Designing an antibody Fv against a sunflower SUMO-like domain

The target is a putative rad60/SUMO-like, ubiquitin-related domain from Helianthus annuus: MDNKISESGDSIKVIVKDQHDVKMYFMMKKDVPVKKLLLDYCRRQRLVFREVNFLLNGSRFQPHLTPNELEMETGDEFEAMSPVLGGAGA

The starting binder is an antibody Fv: VH: QVQLVQSGAEVKKPGASVKVSCKASGYSFTDHVFHWVRQAPGQGLEWIGEFLALFIGMNYNEKFKSKATMTVDTSTNTAYMELSSLRSEDTAVYYCASGDLEDSIVDMEYWGQGTLVTVSS VL: DIQMTQSPSSLSASVGDRVTITCSASSSVKFLYWYQQKPGKAPKLLIYDASKLQSGVPSRFSGSGSGTDYTFTISSLQPEDIATYYCQQSSPNYYTFGQGTKVEIK

Predicted starting complex, target first:
Amino acid sequence: MDNKISESGDSIKVIVKDQHDVKMYFMMKKDVPVKKLLLDYCRRQRLVFREVNFLLNGSRFQPHLTPNELEMETGDEFEAMSPVLGGAGA
Amino acid sequence: QVQLVQSGAEVKKPGASVKVSCKASGYSFTDHVFHWVRQAPGQGLEWIGEFLALFIGMNYNEKFKSKATMTVDTSTNTAYMELSSLRSEDTAVYYCASGDLEDSIVDMEYWGQGTLVTVSS
Amino acid sequence: DIQMTQSPSSLSASVGDRVTITCSASSSVKFLYWYQQKPGKAPKLLIYDASKLQSGVPSRFSGSGSGTDYTFTISSLQPEDIATYYCQQSSPNYYTFGQGTKVEIK
Repeated sequence: MDNKISESGDSIKVIVKDQHDVKMYFMMKKDVPVKKLLLDYCRRQRLVFREVNFLLNGSRFQPHLTPNELEMETGDEFEAMSPVLGGAGA
Repeated sequence: QVQLVQSGAEVKKPGASVKVSCKASGYSFTDHVFHWVRQAPGQGLEWIGEFLALFIGMNYNEKFKSKATMTVDTSTNTAYMELSSLRSEDTAVYYCASGDLEDSIVDMEYWGQGTLVTVSS
Repeated sequence: DIQMTQSPSSLSASVGDRVTITCSASSSVKFLYWYQQKPGKAPKLLIYDASKLQSGVPSRFSGSGSGTDYTFTISSLQPEDIATYYCQQSSPNYYTFGQGTKVEIK
């Protein structure tokens, strides 16, 4: 939080990991839809959001819901699963 | 209507610091990703870094990590960049730019007018 | 670290001419953009994802290419097209611009 957005104590630390167990860590407010975090993850990784399937702690979830509505806690994990698109060469 | 309005030109001596601002209007500040880009006189564009106001963690071009500090004030929809230990090669126009978080492809759709920072002895 | 090299660095052409600018990347890039910058103004996005025209951009502007080699074309140069043009790539957590191409009217 040092040179960042001033924060409330109503945030959680969550993880997004790819299929190779490479993890990114996010602090997010508990009243913000998780879709915004997943969109930012995709943007940073140069992935197209509609092409990525996400699980929350191994289960399906509704992305428009907030951490409060999903009853999330610090340490919860999203797993980003990109289908193999028959990548012809490269 | 989205607008990014930057602070005015600055003249500084070597070794000083400067803080440039970029005020956003016309959209939800937390729905956009922001960038800082510089352009030295007669030169090309150079990406400094990016941030999203919703999340902690700035992403800097490694070249600028010890030079630039990005901050944000969500209550005034204003992004800031402080440049430290100014040298003559830091003379440039500094731009802020933004893109809609929902658009995973277009990152720098809107641009501020630029802030000229001149470092001279 | 992906280097972006534009060619030519400058050119001079007549109104109505077809103008072509190339952008070569040191390795394959994911997203490629083209910007126009008129003197004293901020850059303006013209082309995203190599070939897609941004809203409100005249159809005389186009882009093509993939992998490492990209081309930007003005099909019929107009007086208002005097500007410097930049390609830009994005890769995970990093952005690189080409050196720019200055376009002038003869």

Binder residues carry H: or L: for the heavy or light chain, and target residues have no prefix. Numbering runs sequentially along each chain. All structures and binding outcomes here come from computed models of the complex, not from measurements.

The site centers on a target helix rich in charged residues. At the start, H:Asp31 forms a salt bridge with Lys36, H:Glu102 with Lys35, H:Glu50 with Arg43, and H:Asp107 with Arg46 in the following loop. Hydrophobic side chains from CDR-H2 and CDR-H3 lie against the helix, while the light chain gathers around Arg46. Each design is compared with the parent sequence, the best one so far, and its mutations carry forward only if it improves on that parent.

Design 1. What does H:Glu50Lys/L:Phe31Arg do? Prediction: Affinity falls sharply. In the parent, H:Glu50 pairs with Arg43 and L:Phe31 rests against Arg46. Both mutations put positive charge where a target arginine sits, so repulsion is plausible, but the mutant cannot be placed reliably enough to read its contacts.

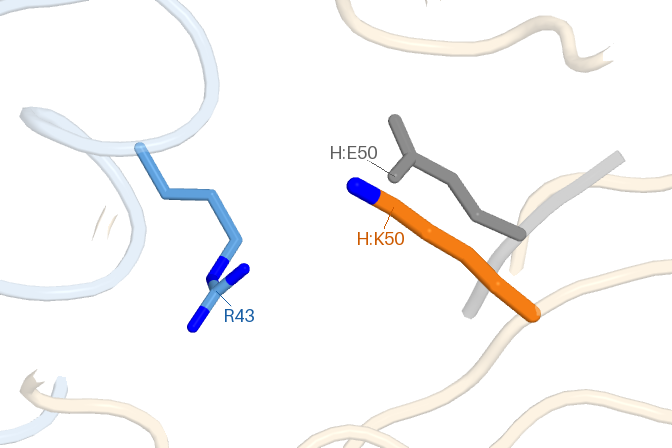
H:Glu50Lys beside Arg43, with the old side chain gray, the new one orange and the target blue. Only one of the repeated predictions is pictured each time, with dashes for its possible hydrogen bonds; the text counts only contacts that most of the models share.

Design 2. How does the bulkier H:Ile56Trp fare? Prediction: Binding is about the same. The isoleucine touches Met27, whereas the tryptophan finds no lasting partner, suggesting that this contact contributes little.

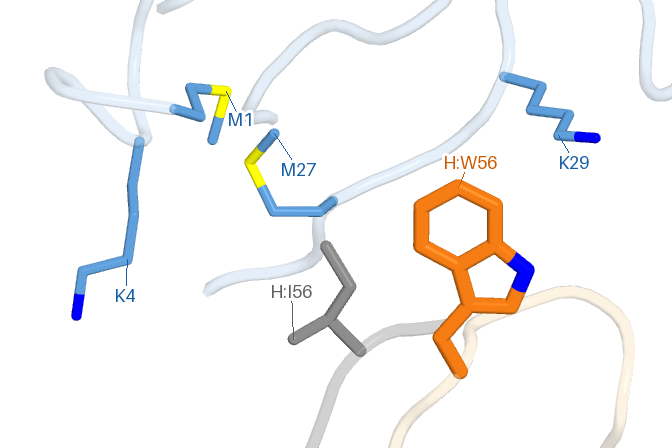
H:Ile56Trp with Met1, Lys4, Met27 and Lys29.

Design 3. What about L:Asn93Ser/L:Tyr94Phe in CDR-L3? Prediction: Affinity holds steady. Serine keeps the hydrogen bond to Arg44, which joins the two backbones and needs no particular side chain. Position 94 gives up only a glancing contact with Arg46.

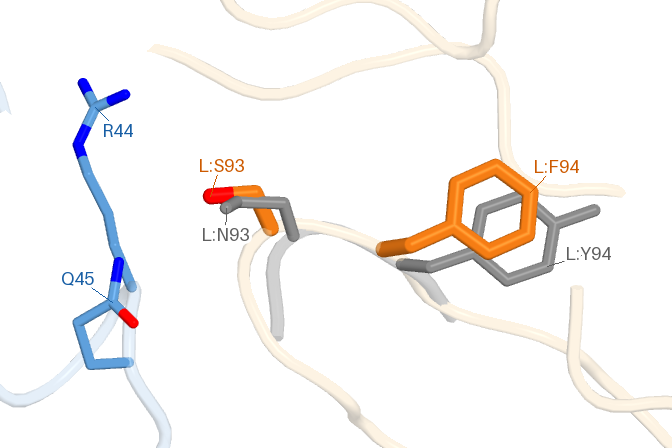
L:Asn93Ser/L:Tyr94Phe near Arg44 and Gln45.

Design 4. What happens with L:Phe31Ser? Prediction: The mutation is expected to boost binding. Serine still lies against Arg46, but the binder shifts. H:Glu50 gains a salt bridge with Arg44 and H:Ser104 meets Cys42 and Arg43, while some packing against Asp40 and Arg46 is lost. Removing the ring may give the Fv room to settle differently. This becomes the parent sequence.

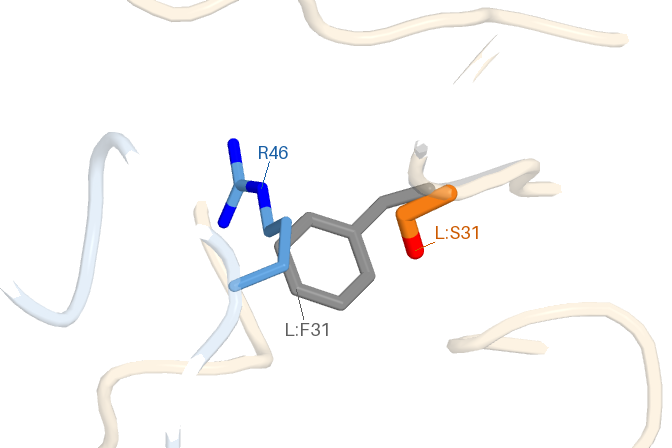
L:Phe31Ser beside Arg46, with the old binder overlaid on the new pose.

Design 5. How does H:Ile56Asp/H:Leu101Phe compare? Prediction: Affinity falls. H:Leu101 spans Lys36, Leu39 and Asp40, but phenylalanine reaches only Leu39, and position 56 loses its faint contacts. The flat ring may fit the helix less well than branched leucine, though either mutation could be responsible.

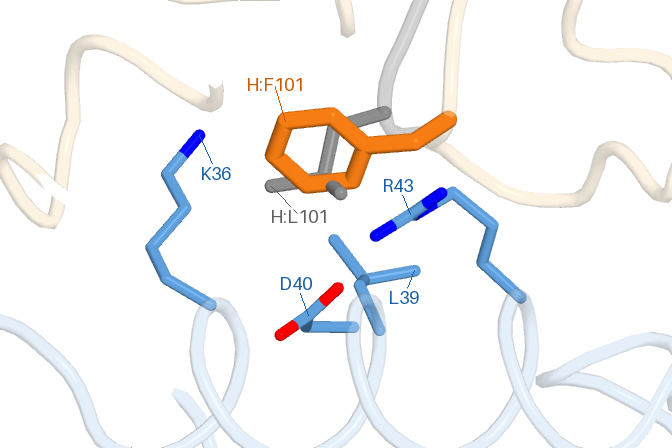
H:Leu101Phe with Lys36, Leu39, Asp40 and Arg43.

Design 6. What follows from H:Leu52Ile/H:Glu102Asp? Prediction: Binding hardly changes. Isoleucine preserves the contact with Asp40. The shorter aspartate loses the Lys35 salt bridge and only grazes Leu39, so that bridge appears dispensable here.

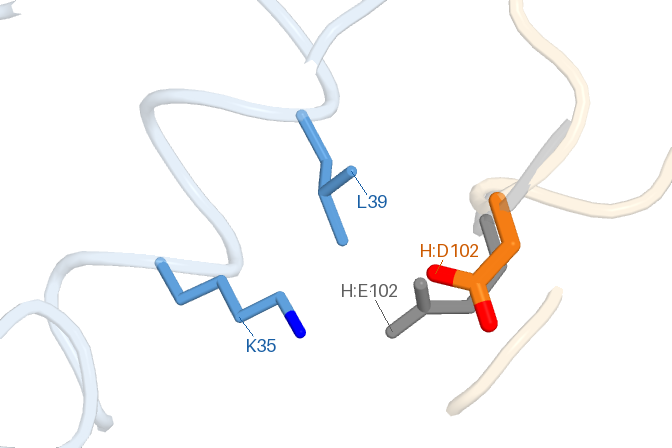
H:Glu102Asp near Lys35 and Leu39.

Design 7. What is the effect of H:Val33Tyr/H:Phe55Gly? Prediction: Affinity stays roughly level. Tyrosine lies against Arg43 as valine does, while glycine gives up the ring's packing with Met28 and Val32. New contacts from H:Ile56 to Lys36 and H:Asp107 to Arg46 may compensate.

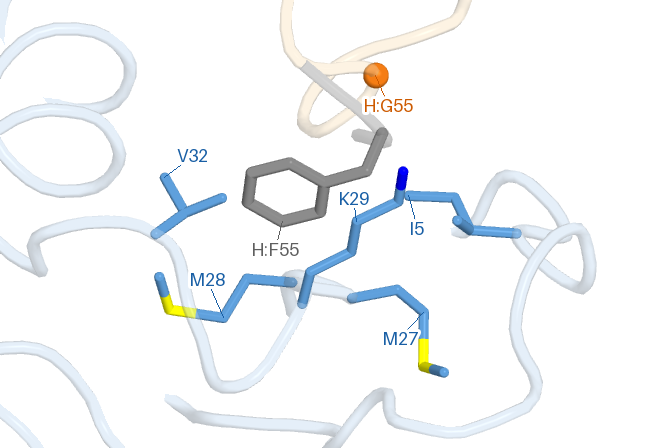
H:Phe55Gly with Ile5, Met27, Met28, Lys29 and Val32.

Design 8. What about H:Ala53Asp/H:Ile56Val in CDR-H2? Prediction: Affinity rises. Where alanine has no stable partner, aspartate engages Lys29 through a salt bridge and a backbone hydrogen bond. Valine settles against Ser6 and Lys29, replacing isoleucine's marginal contacts, and H:Leu54 also bonds to the Lys29 backbone. Together the mutations seem to anchor the loop on this lysine, and both carry forward.

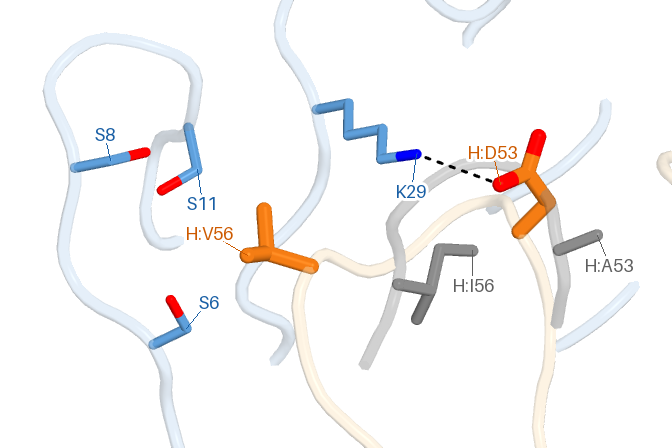
H:Ala53Asp/H:Ile56Val with Ser6, Ser8, Ser11 and Lys29, the old binder overlaid on the new pose.

Design 9. How does H:Leu101Thr/L:Ser51Ile/L:Ser90Tyr fare? Prediction: The combination is expected to diminish binding greatly. The smaller, polar threonine retains only a trace of leucine's contact with the helix. L:Tyr90 trades serine's hydrogen bond to Arg46 for one to the Arg44 backbone, and position 51 stays off the target. The binder shifts and loses the salt bridge from H:Glu50 to Arg44. Lost packing and added bulk could both contribute.

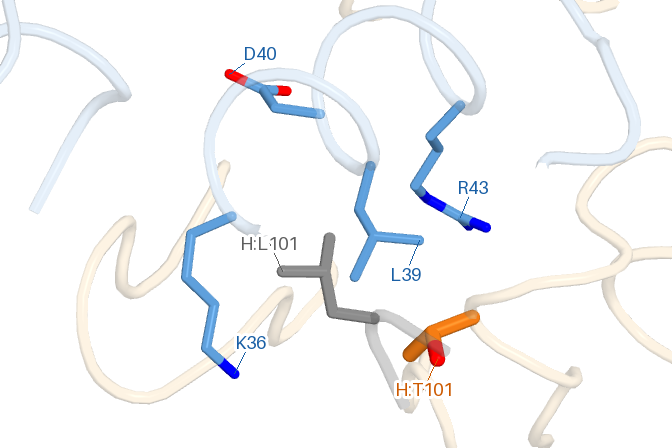
H:Leu101Thr with Lys36, Leu39, Asp40 and Arg43.

Design 10. What does H:Phe55Tyr/H:Ile105Pro/L:Lys30Arg do? Prediction: Affinity is essentially unchanged. Tyrosine adds a hydrogen bond to Asp40 and reaches Met28 and Leu37. Proline loses isoleucine's backbone bond to Arg46, and L:Arg30 bonds to the target backbone but brings its positive charge close to Arg46. Gains and losses may cancel.

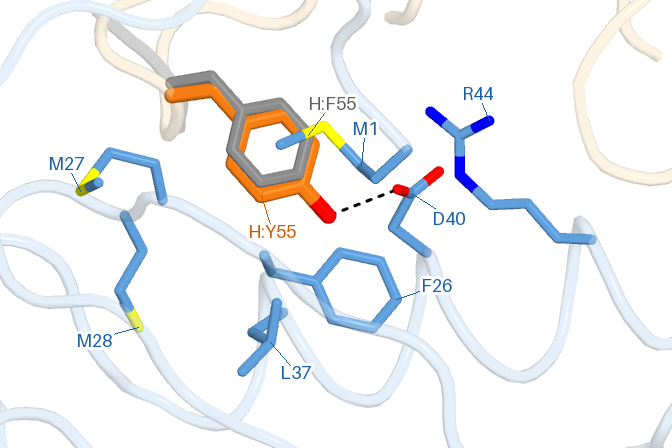
H:Phe55Tyr among target residues including Phe26, Met28, Leu37 and Asp40.

Design 11. And H:Leu54Ile/H:Phe55Tyr/H:Ile105Leu? Prediction: This set is expected to boost binding. H:Ile54 keeps the backbone bond to Lys29 and nestles against Val32, Lys36 and Leu37. H:Tyr55 covers Phe26, Met28 and Leu37 and hydrogen-bonds to Asp40, a good chemical match for a hydrophobic patch with an acidic edge. H:Leu105 gives up the Arg46 bond and merely brushes Leu47. No mutation can be credited alone, and all three enter the parent sequence.

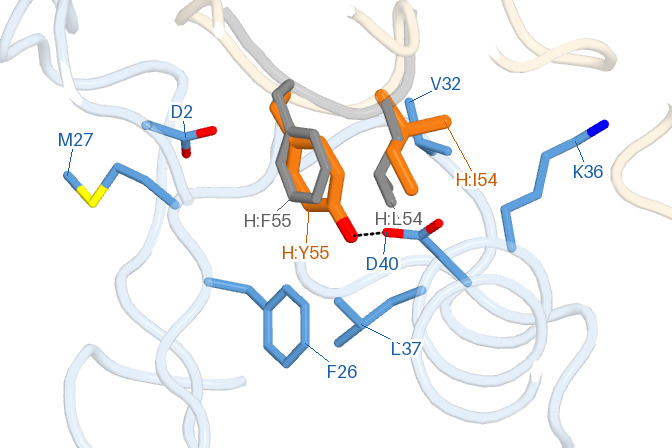
H:Leu54Ile/H:Phe55Tyr among target residues including Phe26, Val32, Lys36, Leu37 and Asp40.

Design 12. What does L:Lys30Arg do by itself? Prediction: Binding remains similar. Arginine lies against Arg46 as lysine does and adds a hydrogen bond to Gln45, perhaps offset by lost packing between H:Thr30 and Lys36.

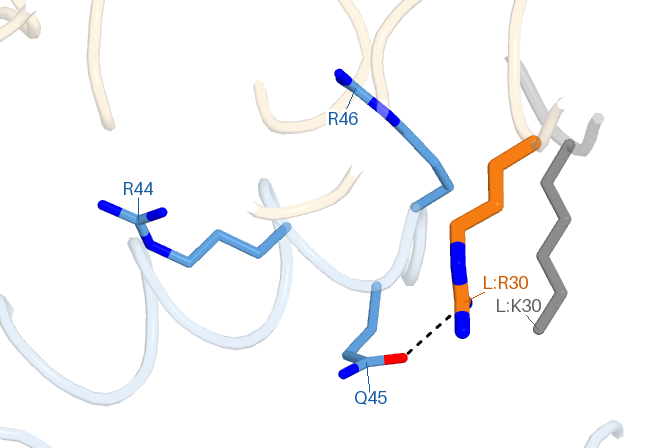
L:Lys30Arg near Arg44, Gln45 and Arg46.

Design 13. How does H:Ile54Glu/H:Val56Asn/L:Pro92Ile compare? Prediction: Affinity falls. Glutamate keeps none of isoleucine's contacts, plausibly because a charge suits the Val32 and Leu37 surface poorly. As the binder shifts, position 56 moves from Ile5, Ser11 and Lys29 to Phe26 and Met27, and L:Ile92 lets go of Arg44, so the cost may be shared.

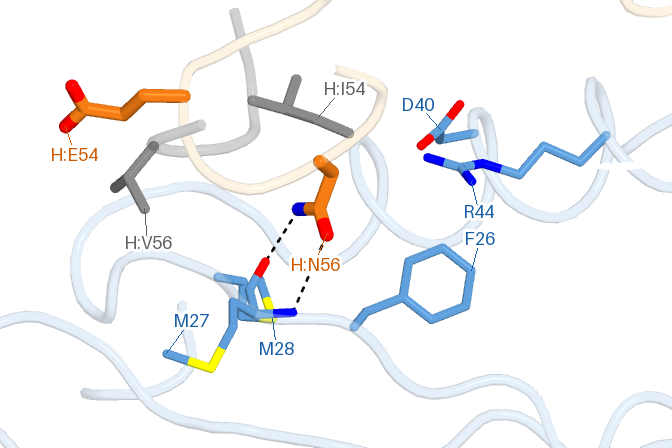
H:Ile54Glu/H:Val56Asn with Phe26, Met27, Met28, Asp40 and Arg44, the old binder overlaid on the new pose.

Design 14. What comes of H:Tyr55Val/L:Pro92Glu/L:Asn93Gly? Prediction: These mutations are expected to diminish binding. Valine only skims the patch that tyrosine covers and has no hydroxyl for Asp40. Both light-chain positions also lose their hydrogen bonds to Arg44, leaving more than one likely cause.

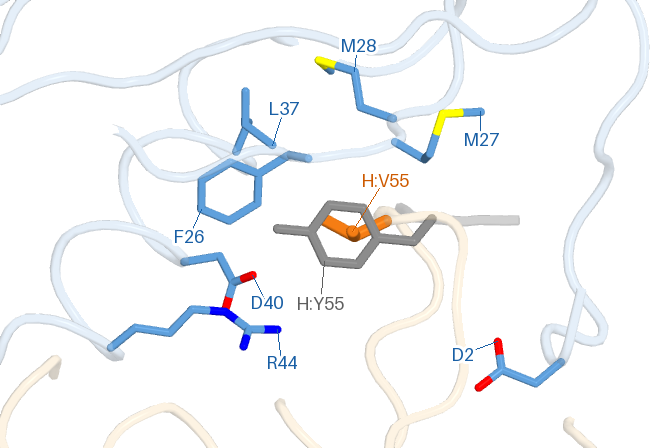
H:Tyr55Val among target residues including Phe26, Met27, Met28, Leu37 and Asp40.

Design 15. What about H:Gly57Asn/L:Ser31Asn? Prediction: Affinity barely moves. Position 57 loses only fleeting contacts with the target's N-terminus, and L:Asn31 rests against Arg46 much as serine does.

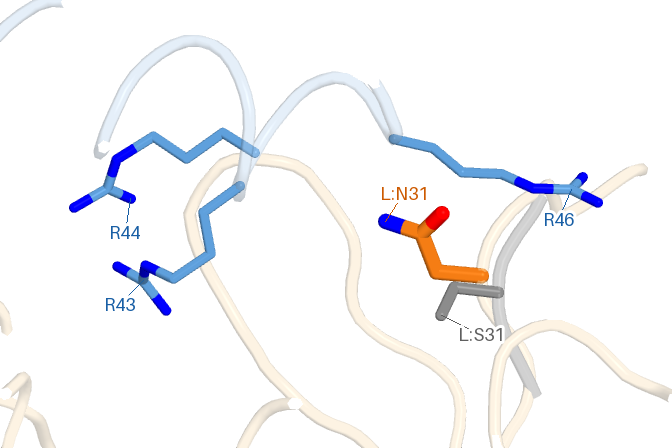
L:Ser31Asn near Arg43, Arg44 and Arg46.

Design 16. What happens with H:Tyr55Ser/H:Gly57Phe/H:Leu101Arg? Prediction: Affinity falls steeply. Serine abandons tyrosine's patch, and H:Arg101 retains only Leu39 on a helix already rich in positive charge. H:Phe57 reaches Asp40, but the binder moves and H:Asp31 loses its salt bridge with Lys36. The new contacts apparently cannot replace the old ones.

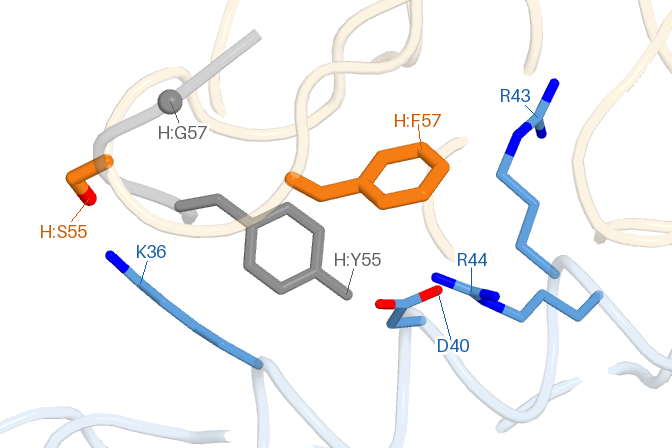
H:Tyr55Ser/H:Gly57Phe with Lys36, Asp40, Arg43 and Arg44, the old binder overlaid on the new pose.

Design 17. How does H:Ile54Arg fare? Prediction: This single mutation is expected to diminish binding severely. Arginine loses isoleucine's packing and its backbone bond to Lys29, and neighboring H:Asp53 loses its salt bridge. A long cation probably fits badly on a hydrophobic spot flanked by Lys29 and Lys36.

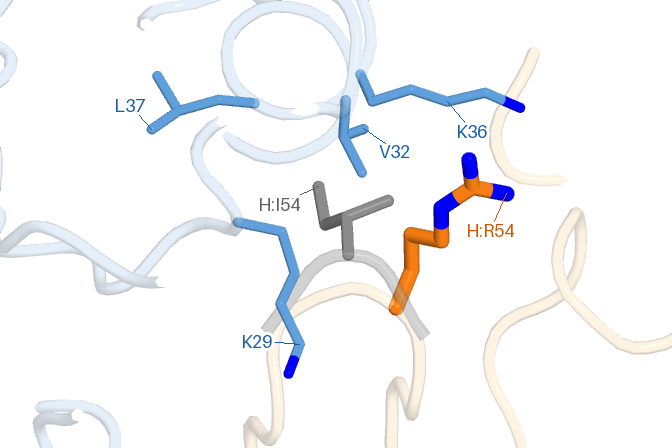
H:Ile54Arg with Lys29, Val32, Lys36 and Leu37.

Design 18. What is the effect of L:Tyr95Ala? Prediction: Binding is about the same. Alanine loses tyrosine's hydrogen bond to Arg43, which may matter little because that arginine also pairs with H:Glu50 and H:Asp107.

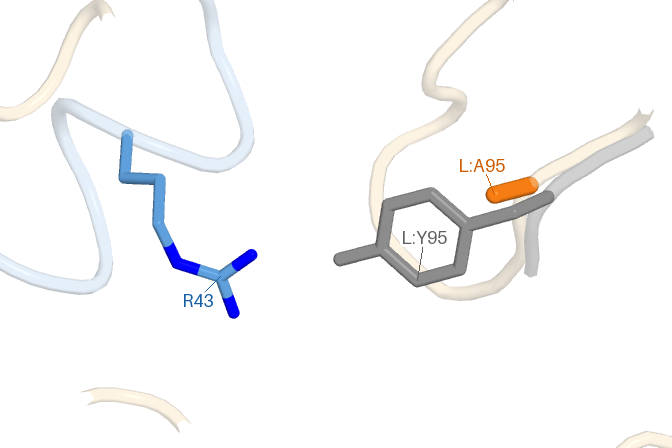
L:Tyr95Ala beside Arg43.

The best sequence is design 11, whose predicted affinity is far above that of the start. It carries H:Ala53Asp/H:Leu54Ile/H:Phe55Tyr/H:Ile56Val/H:Ile105Leu/L:Phe31Ser.

Its sequence is: VH: QVQLVQSGAEVKKPGASVKVSCKASGYSFTDHVFHWVRQAPGQGLEWIGEFLDIYVGMNYNEKFKSKATMTVDTSTNTAYMELSSLRSEDTAVYYCASGDLEDSLVDMEYWGQGTLVTVSS VL: DIQMTQSPSSLSASVGDRVTITCSASSSVKSLYWYQQKPGKAPKLLIYDASKLQSGVPSRFSGSGSGTDYTFTISSLQPEDIATYYCQQSSPNYYTFGQGTKVEIK

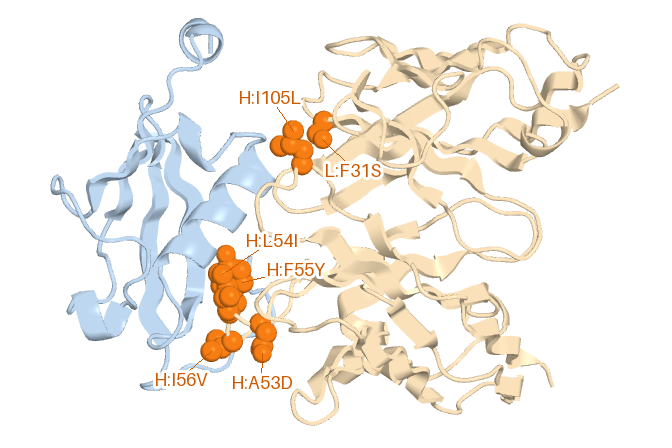
The final complex, with the target pale blue, the binder pale orange and side chains that differ from the start as orange spheres.

What does this target want from a binder? The predictions favor a hydrophobic center bordered by acidic residues that meet its lysines and arginines. CDR-H2 supplies much of it: an aspartate at H:53 for Lys29, a branched hydrophobic residue at H:54 for Val32 and Leu37, a tyrosine at H:55 spanning Phe26, Met28 and Asp40, and a compact valine at H:56. Leucine at H:101 covers the helix, while H:Asp31 and H:Glu50 pair with its positive charges. On the light chain, a small polar residue suits L:31 beside Arg46, and L:Pro92 and L:Asn93 hold Arg44. H:102, L:30 and L:95 appear more forgiving.

The clearest thing to avoid is charge at H:54, especially arginine. The predictions also argue against reversing the charge of H:Glu50, replacing H:Leu101, or shrinking H:55 once the loop is anchored on Lys29, although those warnings rest on designs with several mutations at once.